# Reading a nanobody interface on a bacterial tRNA nucleotidyltransferase

The target is a bacterial tRNA nucleotidyltransferase, possibly just one domain of it: MLNLKKKYLNNFKVVREKIKDVEERDKIRNFQPPISGKYIMDYFGIKPCKEIGLIKERIKEAILNGDINNDAIQAKELMMIIGEGLGLKKYEK

The binder begins as this nanobody: DVQLVESGGGLVNPGGSLRLSCAASGRTSSIGMMGWFRQAPGKEREFVVAIYGDRILGDAVSLEGRFTISRDNAKNTVYLQINSLRPEDTAVYYCASQNGSRISLKTGPEYFAYWGQGTLVTVSS

Predicted structure:
Amino acid sequence: MLNLKKKYLNNFKVVREKIKDVEERDKIRNFQPPISGKYIMDYFGIKPCKEIGLIKERIKEAILNGDINNDAIQAKELMMIIGEGLGLKKYEK
Amino acid sequence: DVQLVESGGGLVNPGGSLRLSCAASGRTSSIGMMGWFRQAPGKEREFVVAIYGDRILGDAVSLEGRFTISRDNAKNTVYLQINSLRPEDTAVYYCASQNGSRISLKTGPEYFAYWGQGTLVTVSS
Repeated sequence: MLNLKKKYLNNFKVVREKIKDVEERDKIRNFQPPISGKYIMDYFGIKPCKEIGLIKERIKEAILNGDINNDAIQAKELMMIIGEGLGLKKYEK
Repeated sequence: DVQLVESGGGLVNPGGSLRLSCAASGRTSSIGMMGWFRQAPGKEREFVVAIYGDRILGDAVSLEGRFTISRDNAKNTVYLQINSLRPEDTAVYYCASQNGSRISLKTGPEYFAYWGQGTLVTVSS
């Protein structure tokens, strides 16, 4: 079966879509901007601060190192993980 | 500088359950995602499941929901509850952790920086 194993319980489960195709992203042709600082601030309910830059830098490094794909879903998932490690919580309205 | 120590392995009958523990010590501020791999005799080490905060990585469908991970942050300990054990679950189970400075959503062993020495689970027959 596939080596892109969709083994993520709360976000990349196989039940959703099958691979193919398409247009898989490649880092040069389909590079997307990282998650914006505004999105990070809104998600965690915080004002501009060093944690936003740290999160953005770690997401960019993860894309360049192949630790995640360059796509918004994985970037958001990594943002949530890094933010929790920094003590941030999702903002609940 | 991070040590991971597994416990809870043993011999169990088919259909039984076990709870494995992995206690982390040392420089625990360097710990990122923690989880479990297993290696059956003659096979390559395979990813089972990992957790960070309330996020879980792993394919419960391929394990039919029999493996549940949890974490006690106060004790820096993760647990693997294994239910409905089958003989093909016999393996050495390894606790592993990513470095917190480099979190990956990939699950190969090369993405995990710290490893325990393993605990043997044997399911008879």

Every structure and binding outcome here is a computer prediction, with no laboratory measurement behind it. Residues are numbered sequentially along each chain, not by an antibody scheme.

The site has two parts. The target's helices present hydrophobic Leu78, Met80, Ile81 and Ile82 among charged Arg58, Glu77 and Glu84, while a loop runs from Gly66 through Asp67 and Ile68 to Asn69. The nanobody's CDR2 lies against the helical surface, and its CDR3 reaches both parts.

Each round alters the reference, meaning the best design so far. Substitutions are always in the binder, and the residues they contact belong to the target.

## Round 1: Arg102→His

Arg102, in CDR3, rests against the target's Asp67 and forms a salt bridge with it. With histidine there, predicted binding is weaker, and no reliable pose emerges. Shorter and mostly neutral, histidine is probably a poor stand-in for that charge pairing.

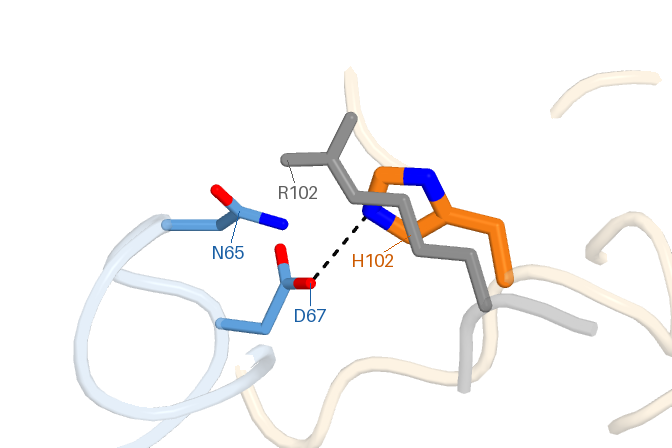
Arg102→His near Asn65 and Asp67, with the old side chain gray, the new one orange and target residues blue. Each close-up shows one of several predicted models, with close polar atoms joined by dashes; the discussion ignores those that don't recur across predictions.

## Round 2: Gly53→His/Gly58→Asn/Arg102→Ser

In CDR2, Gly53 grazes the target's Glu84 and Gly58 has no lasting contact, while CDR3's Arg102 pairs with Asp67. This variant is predicted to bind worse and cannot be placed with confidence. Losing the salt bridge would fit round 1, though the other substitutions may contribute.

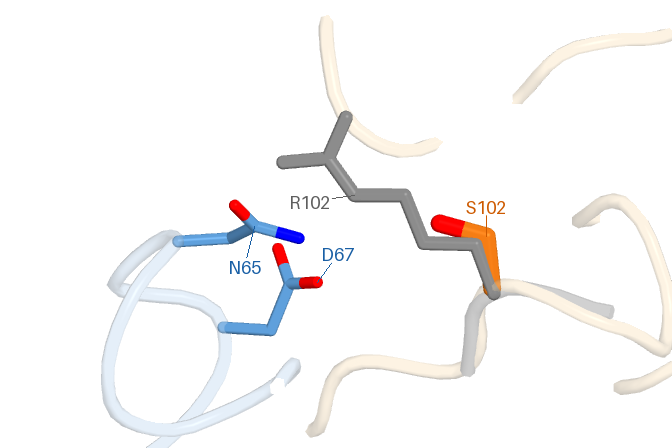
Arg102→Ser near the target's Asn65 and Asp67, overlaid on the reference pose.

## Round 3: Arg55→His

CDR2's Arg55 forms a salt bridge with the target's Glu77 and lies against Met80 and Ile81. The histidine variant is expected to be a much stronger binder and becomes the reference.

His55 hydrogen-bonds to Glu77 and still packs against Ile81. A compact polar ring may suit this border between acidic and hydrophobic residues better than a long, flexible chain.

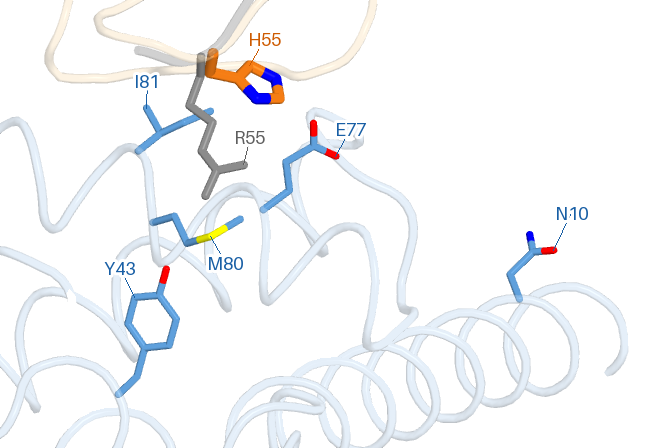
Arg55→His with the target's Glu77, Met80 and Ile81.

## Round 4: Lys106→Met

Lys106, in CDR3, lies along the target's Asp67 and Ile68 and hydrogen-bonds to Asn69. Predicted binding is weaker after the swap. Methionine keeps the packing but loses the hydrogen bond, suggesting that lysine's charged tip matters.

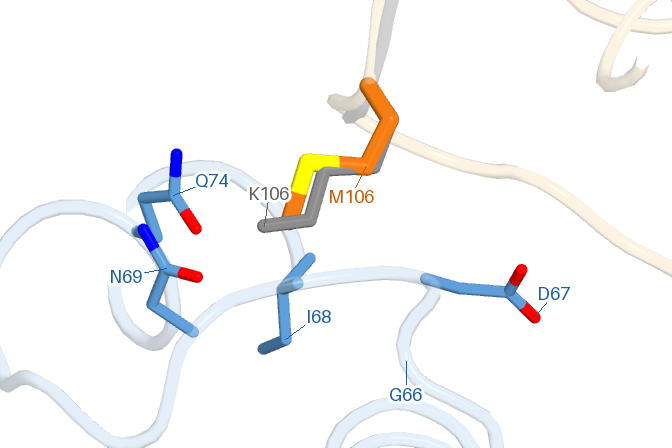
Lys106→Met beside the target loop from Gly66 to Asn69, with the old binder overlaid on the new pose.

## Round 5: Leu105→Gly

Leu105 nestles against the target's Ile68, Gln74 and Glu77, and its backbone hydrogen-bonds to that of Asp67. Glycine is predicted to bind far worse, with no dependable pose. Removing the side chain likely leaves a gap between loop and helix and loosens CDR3.

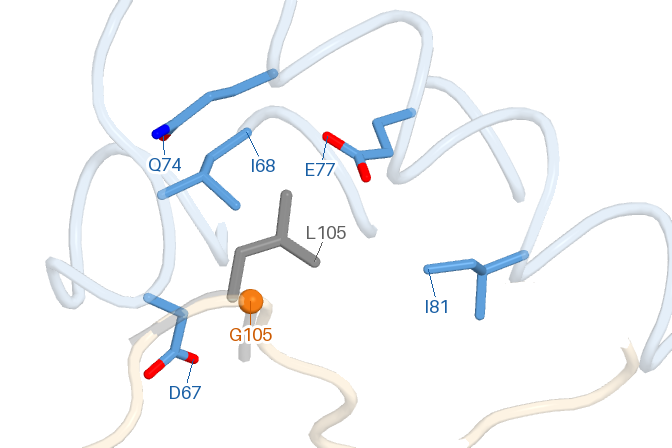
Leu105→Gly near the target's Ile68, Gln74 and Glu77, overlaid on the reference pose.

## Round 6: Gly53→Ser

The binder's Gly53 only brushes Glu84. The serine version is expected to be a weaker binder. It gains a hydrogen bond to Glu84, so the contacts do not explain the decline.

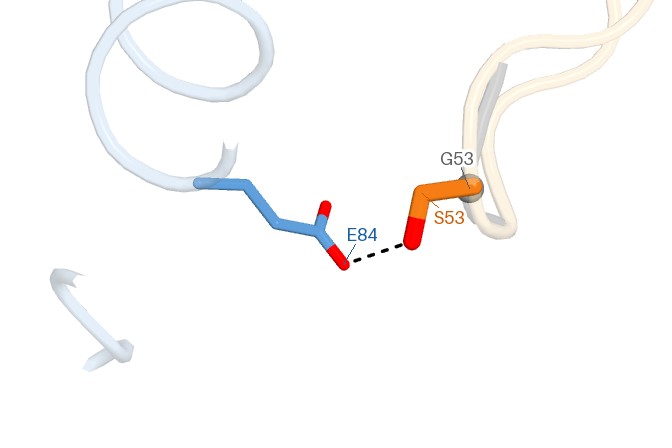
Gly53→Ser beside the target's Glu84.

## Round 7: Tyr52→His/Ser101→Arg/Ser104→Pro

Tyr52 covers the target's Ile81 and Gly85, and Ser101 skims Arg58. Ser104 sits against Asp67 and hydrogen-bonds to its backbone. Predicted binding is much weaker, and the pose becomes uncertain.

Proline lacks serine's hydroxyl and restricts the backbone, while the new arginine could repel the target's Arg58. No single cause is isolated.

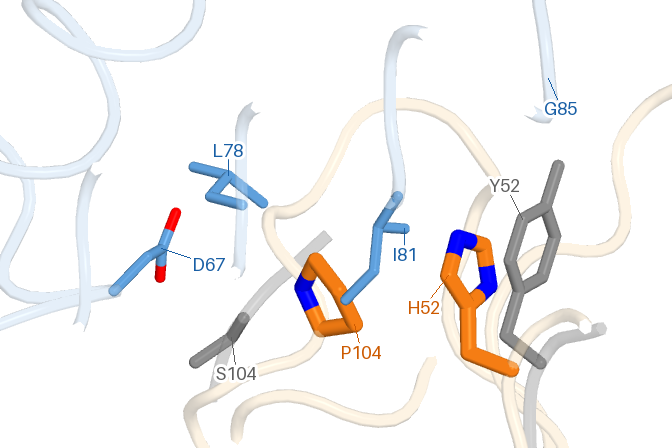
Tyr52→His and Ser104→Pro with the target's Asp67, Ile81 and Gly85, overlaid on the reference pose.

## Round 8: His55→Lys

His55 hydrogen-bonds to the target's Glu77 and leans on Ile81. With lysine, the nanobody is predicted to bind worse. Lys55 makes only glancing contact with either residue, so ring shape seems more useful here than positive charge.

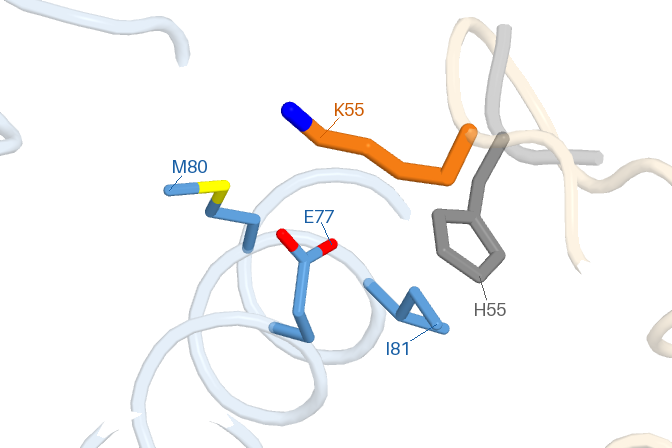
His55→Lys near the target's Glu77, Met80 and Ile81.

## Round 9: Tyr111→Lys

Tyr111, late in CDR3, hardly reaches the target's Gly66 and Asp67. Lysine makes predicted binding stronger, and this design takes over as the reference.

Lys111 hydrogen-bonds to the backbone of Gly66 and forms a salt bridge with Asp67, while the binder's Lys106 gains a backbone-to-backbone hydrogen bond with Asp67. A long, positive side chain appears well matched to this acidic loop.

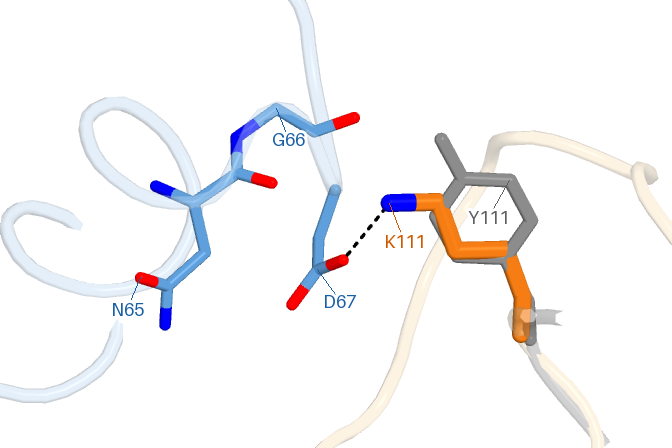
Tyr111→Lys beside the target's Asn65, Gly66 and Asp67.

## Round 10: His55→Ile/Leu105→Asn/Lys111→His

In the current reference, His55 packs against the target's Met80 and Ile81 and hydrogen-bonds to Glu84. Leu105 sits between loop and helix, and Lys111 holds Gly66 and Asp67. The variant is expected to be a far weaker binder.

It adopts a different pose, with Ile55 on Arg58, Ile81 and Ile82, Asn105 on Met80 and Ile81, and His111 without a steady partner. Changing several anchors together probably undoes the original fit.

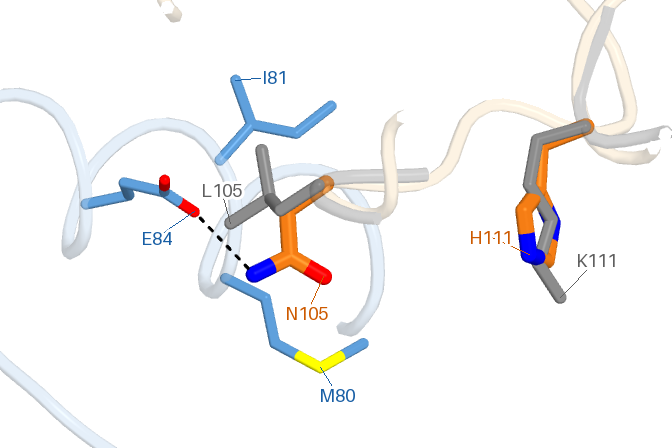
Leu105→Asn and Lys111→His with the target's Met80, Ile81 and Glu84, the old binder overlaid on the new pose.

## Round 11: Gly58→Lys

The binder's Gly58 has no persistent contact with the target. Predicted binding is essentially unchanged, so the reference stays. Lysine finds no partner either, as fits a position outside the interface.

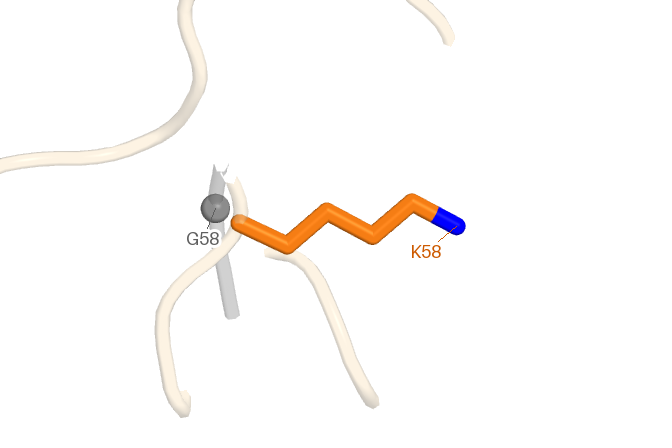
Gly58→Lys, with no target residue close enough to draw.

## Round 12: Leu105→Glu

Leu105 packs among the target's Ile68, Gln74 and Glu77, with its backbone bonded to Asp67. Glutamate here is predicted to bind much worse and yields no trustworthy pose. It likely replaces hydrophobic packing with a negative charge uncomfortably close to Asp67 and Glu77.

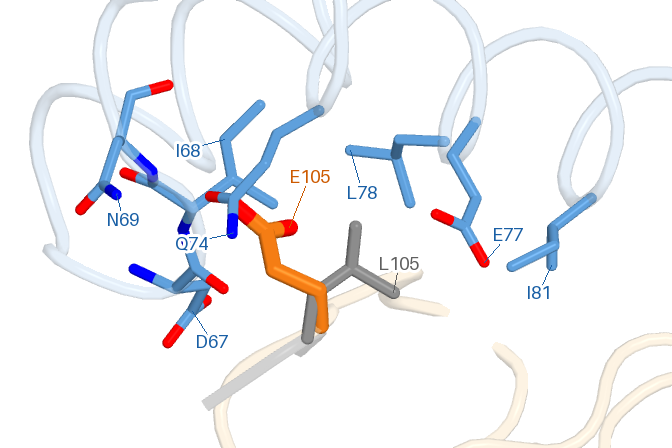
Leu105→Glu among the target's Asp67, Ile68, Gln74 and Glu77, overlaid on the reference pose.

## Round 13: Lys106→Gly

Lys106 packs along the target's Asp67 and Ile68, hydrogen-bonds to Asn69 and pairs its backbone with that of Asp67. The glycine variant is expected to be a weaker binder. Only the backbone bond survives, which, as with methionine, points to a useful role for the lysine side chain.

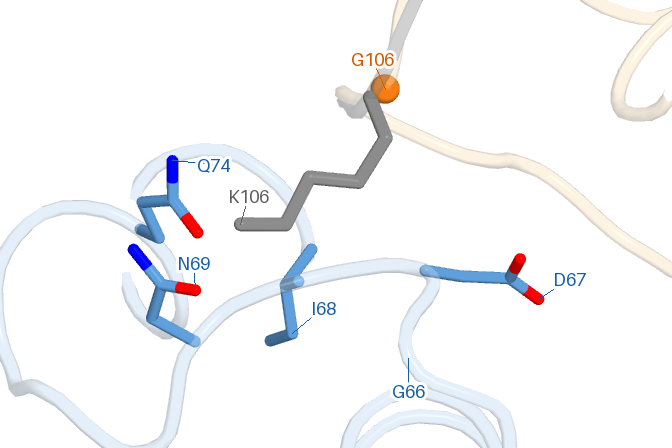
Lys106→Gly beside the target loop from Gly66 to Asn69.

## Round 14: His55→Arg/Arg102→Thr/Lys111→Tyr

His55 contacts the target's Met80, Ile81 and Glu84. Arg102 rests on Asn65, and both it and Lys111 form salt bridges with Asp67. Predicted binding is far weaker, with no convincing placement. The variant reverses the earlier gains and removes the salt bridges to Asp67, so the loss is plausibly shared.

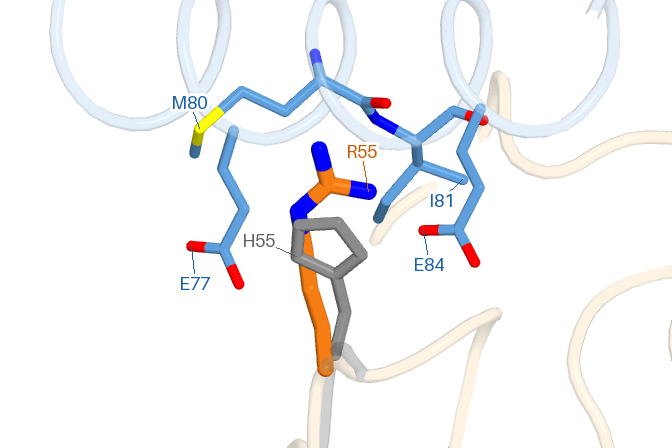
His55→Arg near the target's Glu77, Met80, Ile81 and Glu84, overlaid on the reference pose.

## Round 15: Gly53→Phe

Gly53 sits at the fringe of the target's Glu84. Phenylalanine is predicted to bind about as well and is not kept. Its ring settles on Glu84 and Gly85, so there is apparently room here, but little to gain by filling it.

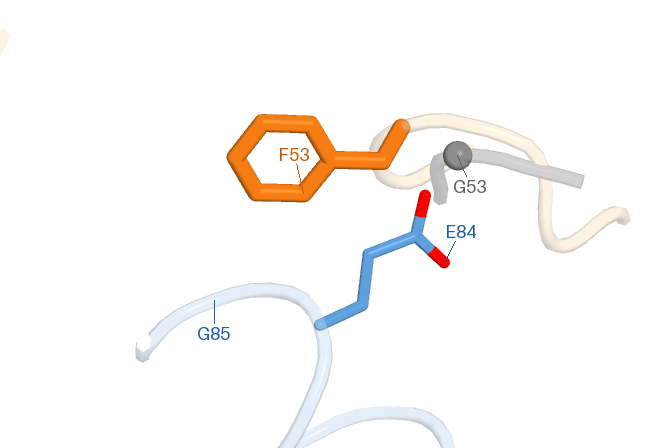
Gly53→Phe next to the target's Glu84 and Gly85.

## Round 16: His55→Arg

His55, on the target's Met80 and Ile81 and hydrogen-bonded to Glu84, now changes alone. Restoring arginine makes predicted binding weaker.

Arg55 keeps the packing but lacks the hydrogen bond, and the binder's Tyr52 slips off Gly85. Histidine again seems better shaped to combine polar and hydrophobic contacts.

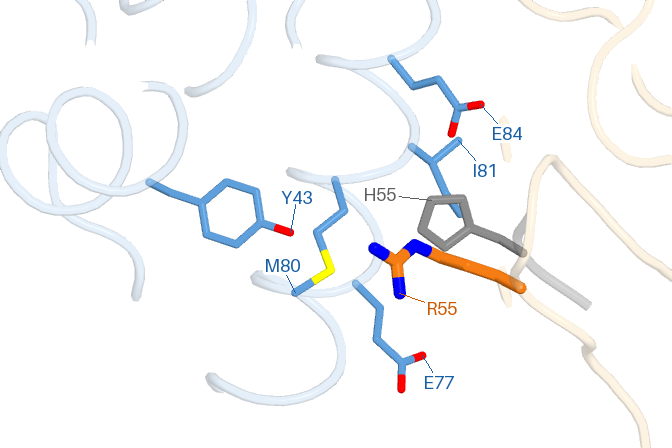
His55→Arg with the target's Glu77, Met80, Ile81 and Glu84.

## Round 17: Tyr52→Asn/Asn99→Glu/Gly100→Trp

Tyr52 lies over the target's Ile81 and Gly85, Asn99 has no regular partner, and Gly100 hydrogen-bonds through its backbone to Arg58. The combination is expected to be a stronger binder and becomes the reference.

Trp100 keeps that bond and spreads over Ile81, Ile82 and Gly85, while Asn52 scarcely meets Ile81 and Glu99 stays off the target. His55 adds a hydrogen bond to Glu77 and packing on Glu84, and Lys106 trades its backbone bond with Asp67 for a bond to Gly66. Arg102 loses packing on Asp67, as does Ile103 on Ile81.

Tryptophan may be taking over the hydrophobic patch from tyrosine, but none of these substitutions is tested alone.

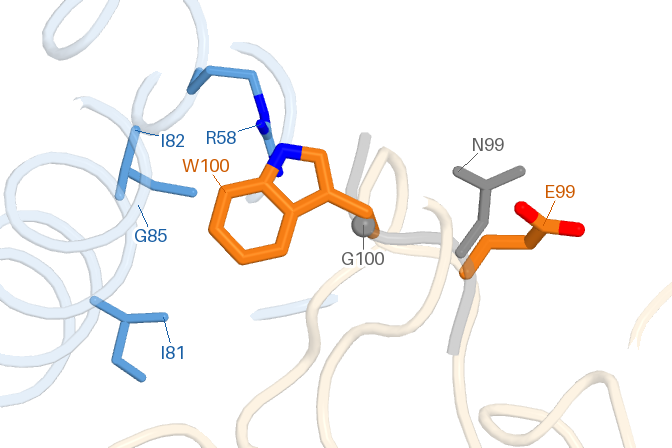
Gly100→Trp and Asn99→Glu with the target's Arg58, Ile81, Ile82 and Gly85.

## Round 18: His55→Val/Trp100→Pro/Lys106→Arg

His55 hydrogen-bonds to the target's Glu77 and Glu84, Trp100 covers Ile81, Ile82 and Gly85, and Lys106 follows the loop from Gly66 to Asn69. This design is predicted to bind worse.

Val55 packs without hydrogen bonding, Pro100 retains only the backbone bond to Arg58, and Arg106 preserves lysine's contacts. Among other shifts, the binder's Asn52 and Gly53 gain hydrogen bonds to Glu84, while Lys111 loses its bond to Gly66. The lost rings are likely suspects, though their effects cannot be separated.

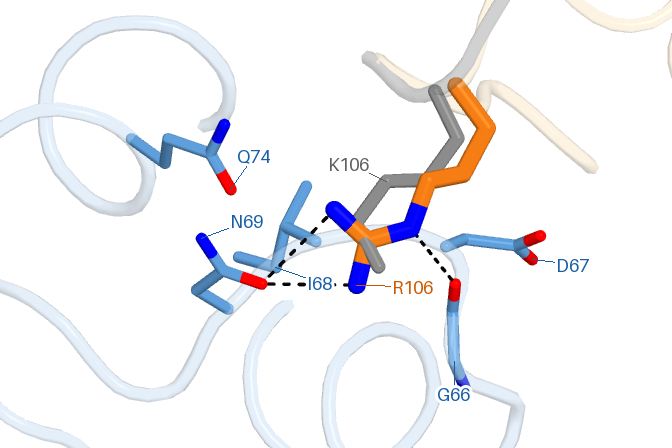
Lys106→Arg along the target loop from Gly66 to Asn69.

## Round 19: Ser104→Tyr

Ser104 tucks against the target's Asp67 and hydrogen-bonds to its backbone. Predicted binding is much weaker with tyrosine, and the model finds no secure pose. The large ring probably cannot fit where the small hydroxyl meets the loop.

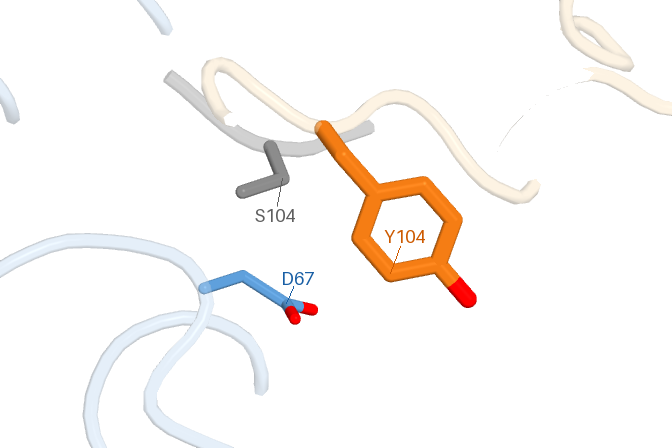
Ser104→Tyr beside the target's Asp67.

## The best design

The best design comes from round 17 and carries Tyr52→Asn/Arg55→His/Asn99→Glu/Gly100→Trp/Tyr111→Lys. It is predicted to bind far better than the starting nanobody, with a confidently modelled interface.

Its sequence is: DVQLVESGGGLVNPGGSLRLSCAASGRTSSIGMMGWFRQAPGKEREFVVAINGDHILGDAVSLEGRFTISRDNAKNTVYLQINSLRPEDTAVYYCASQEWSRISLKTGPEKFAYWGQGTLVTVSS

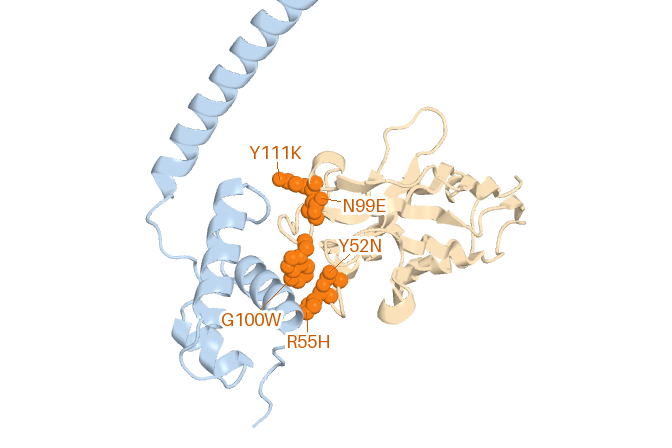
The final complex, with the target pale blue, the binder pale orange and side chains that differ from the start as orange spheres.

## What this target wants

At the target's Asp67 loop, the predictions favor long, positive side chains: Arg102 and Lys111 for salt bridges, and Lys106 to reach Asn69. They also favor a small hydrogen-bonding serine at binder position 104 and a hydrophobic leucine at 105, between loop and helix.

On the helical surface, they favor histidine at binder position 55, bridging the target's Glu77 and Glu84 while resting on Met80 and Ile81. Ile103 stays on the target's Leu78 but is never varied. A large aromatic at 100 appears to suit the patch around Ile81, although the evidence comes only from combined substitutions.

The predictions argue against bulk at 104, glycine or an acid at 105, neutral replacements at 102 and 106, and long positive chains at 55. Nothing tried at binder positions 53 and 58 helps, even when it adds contact with the target.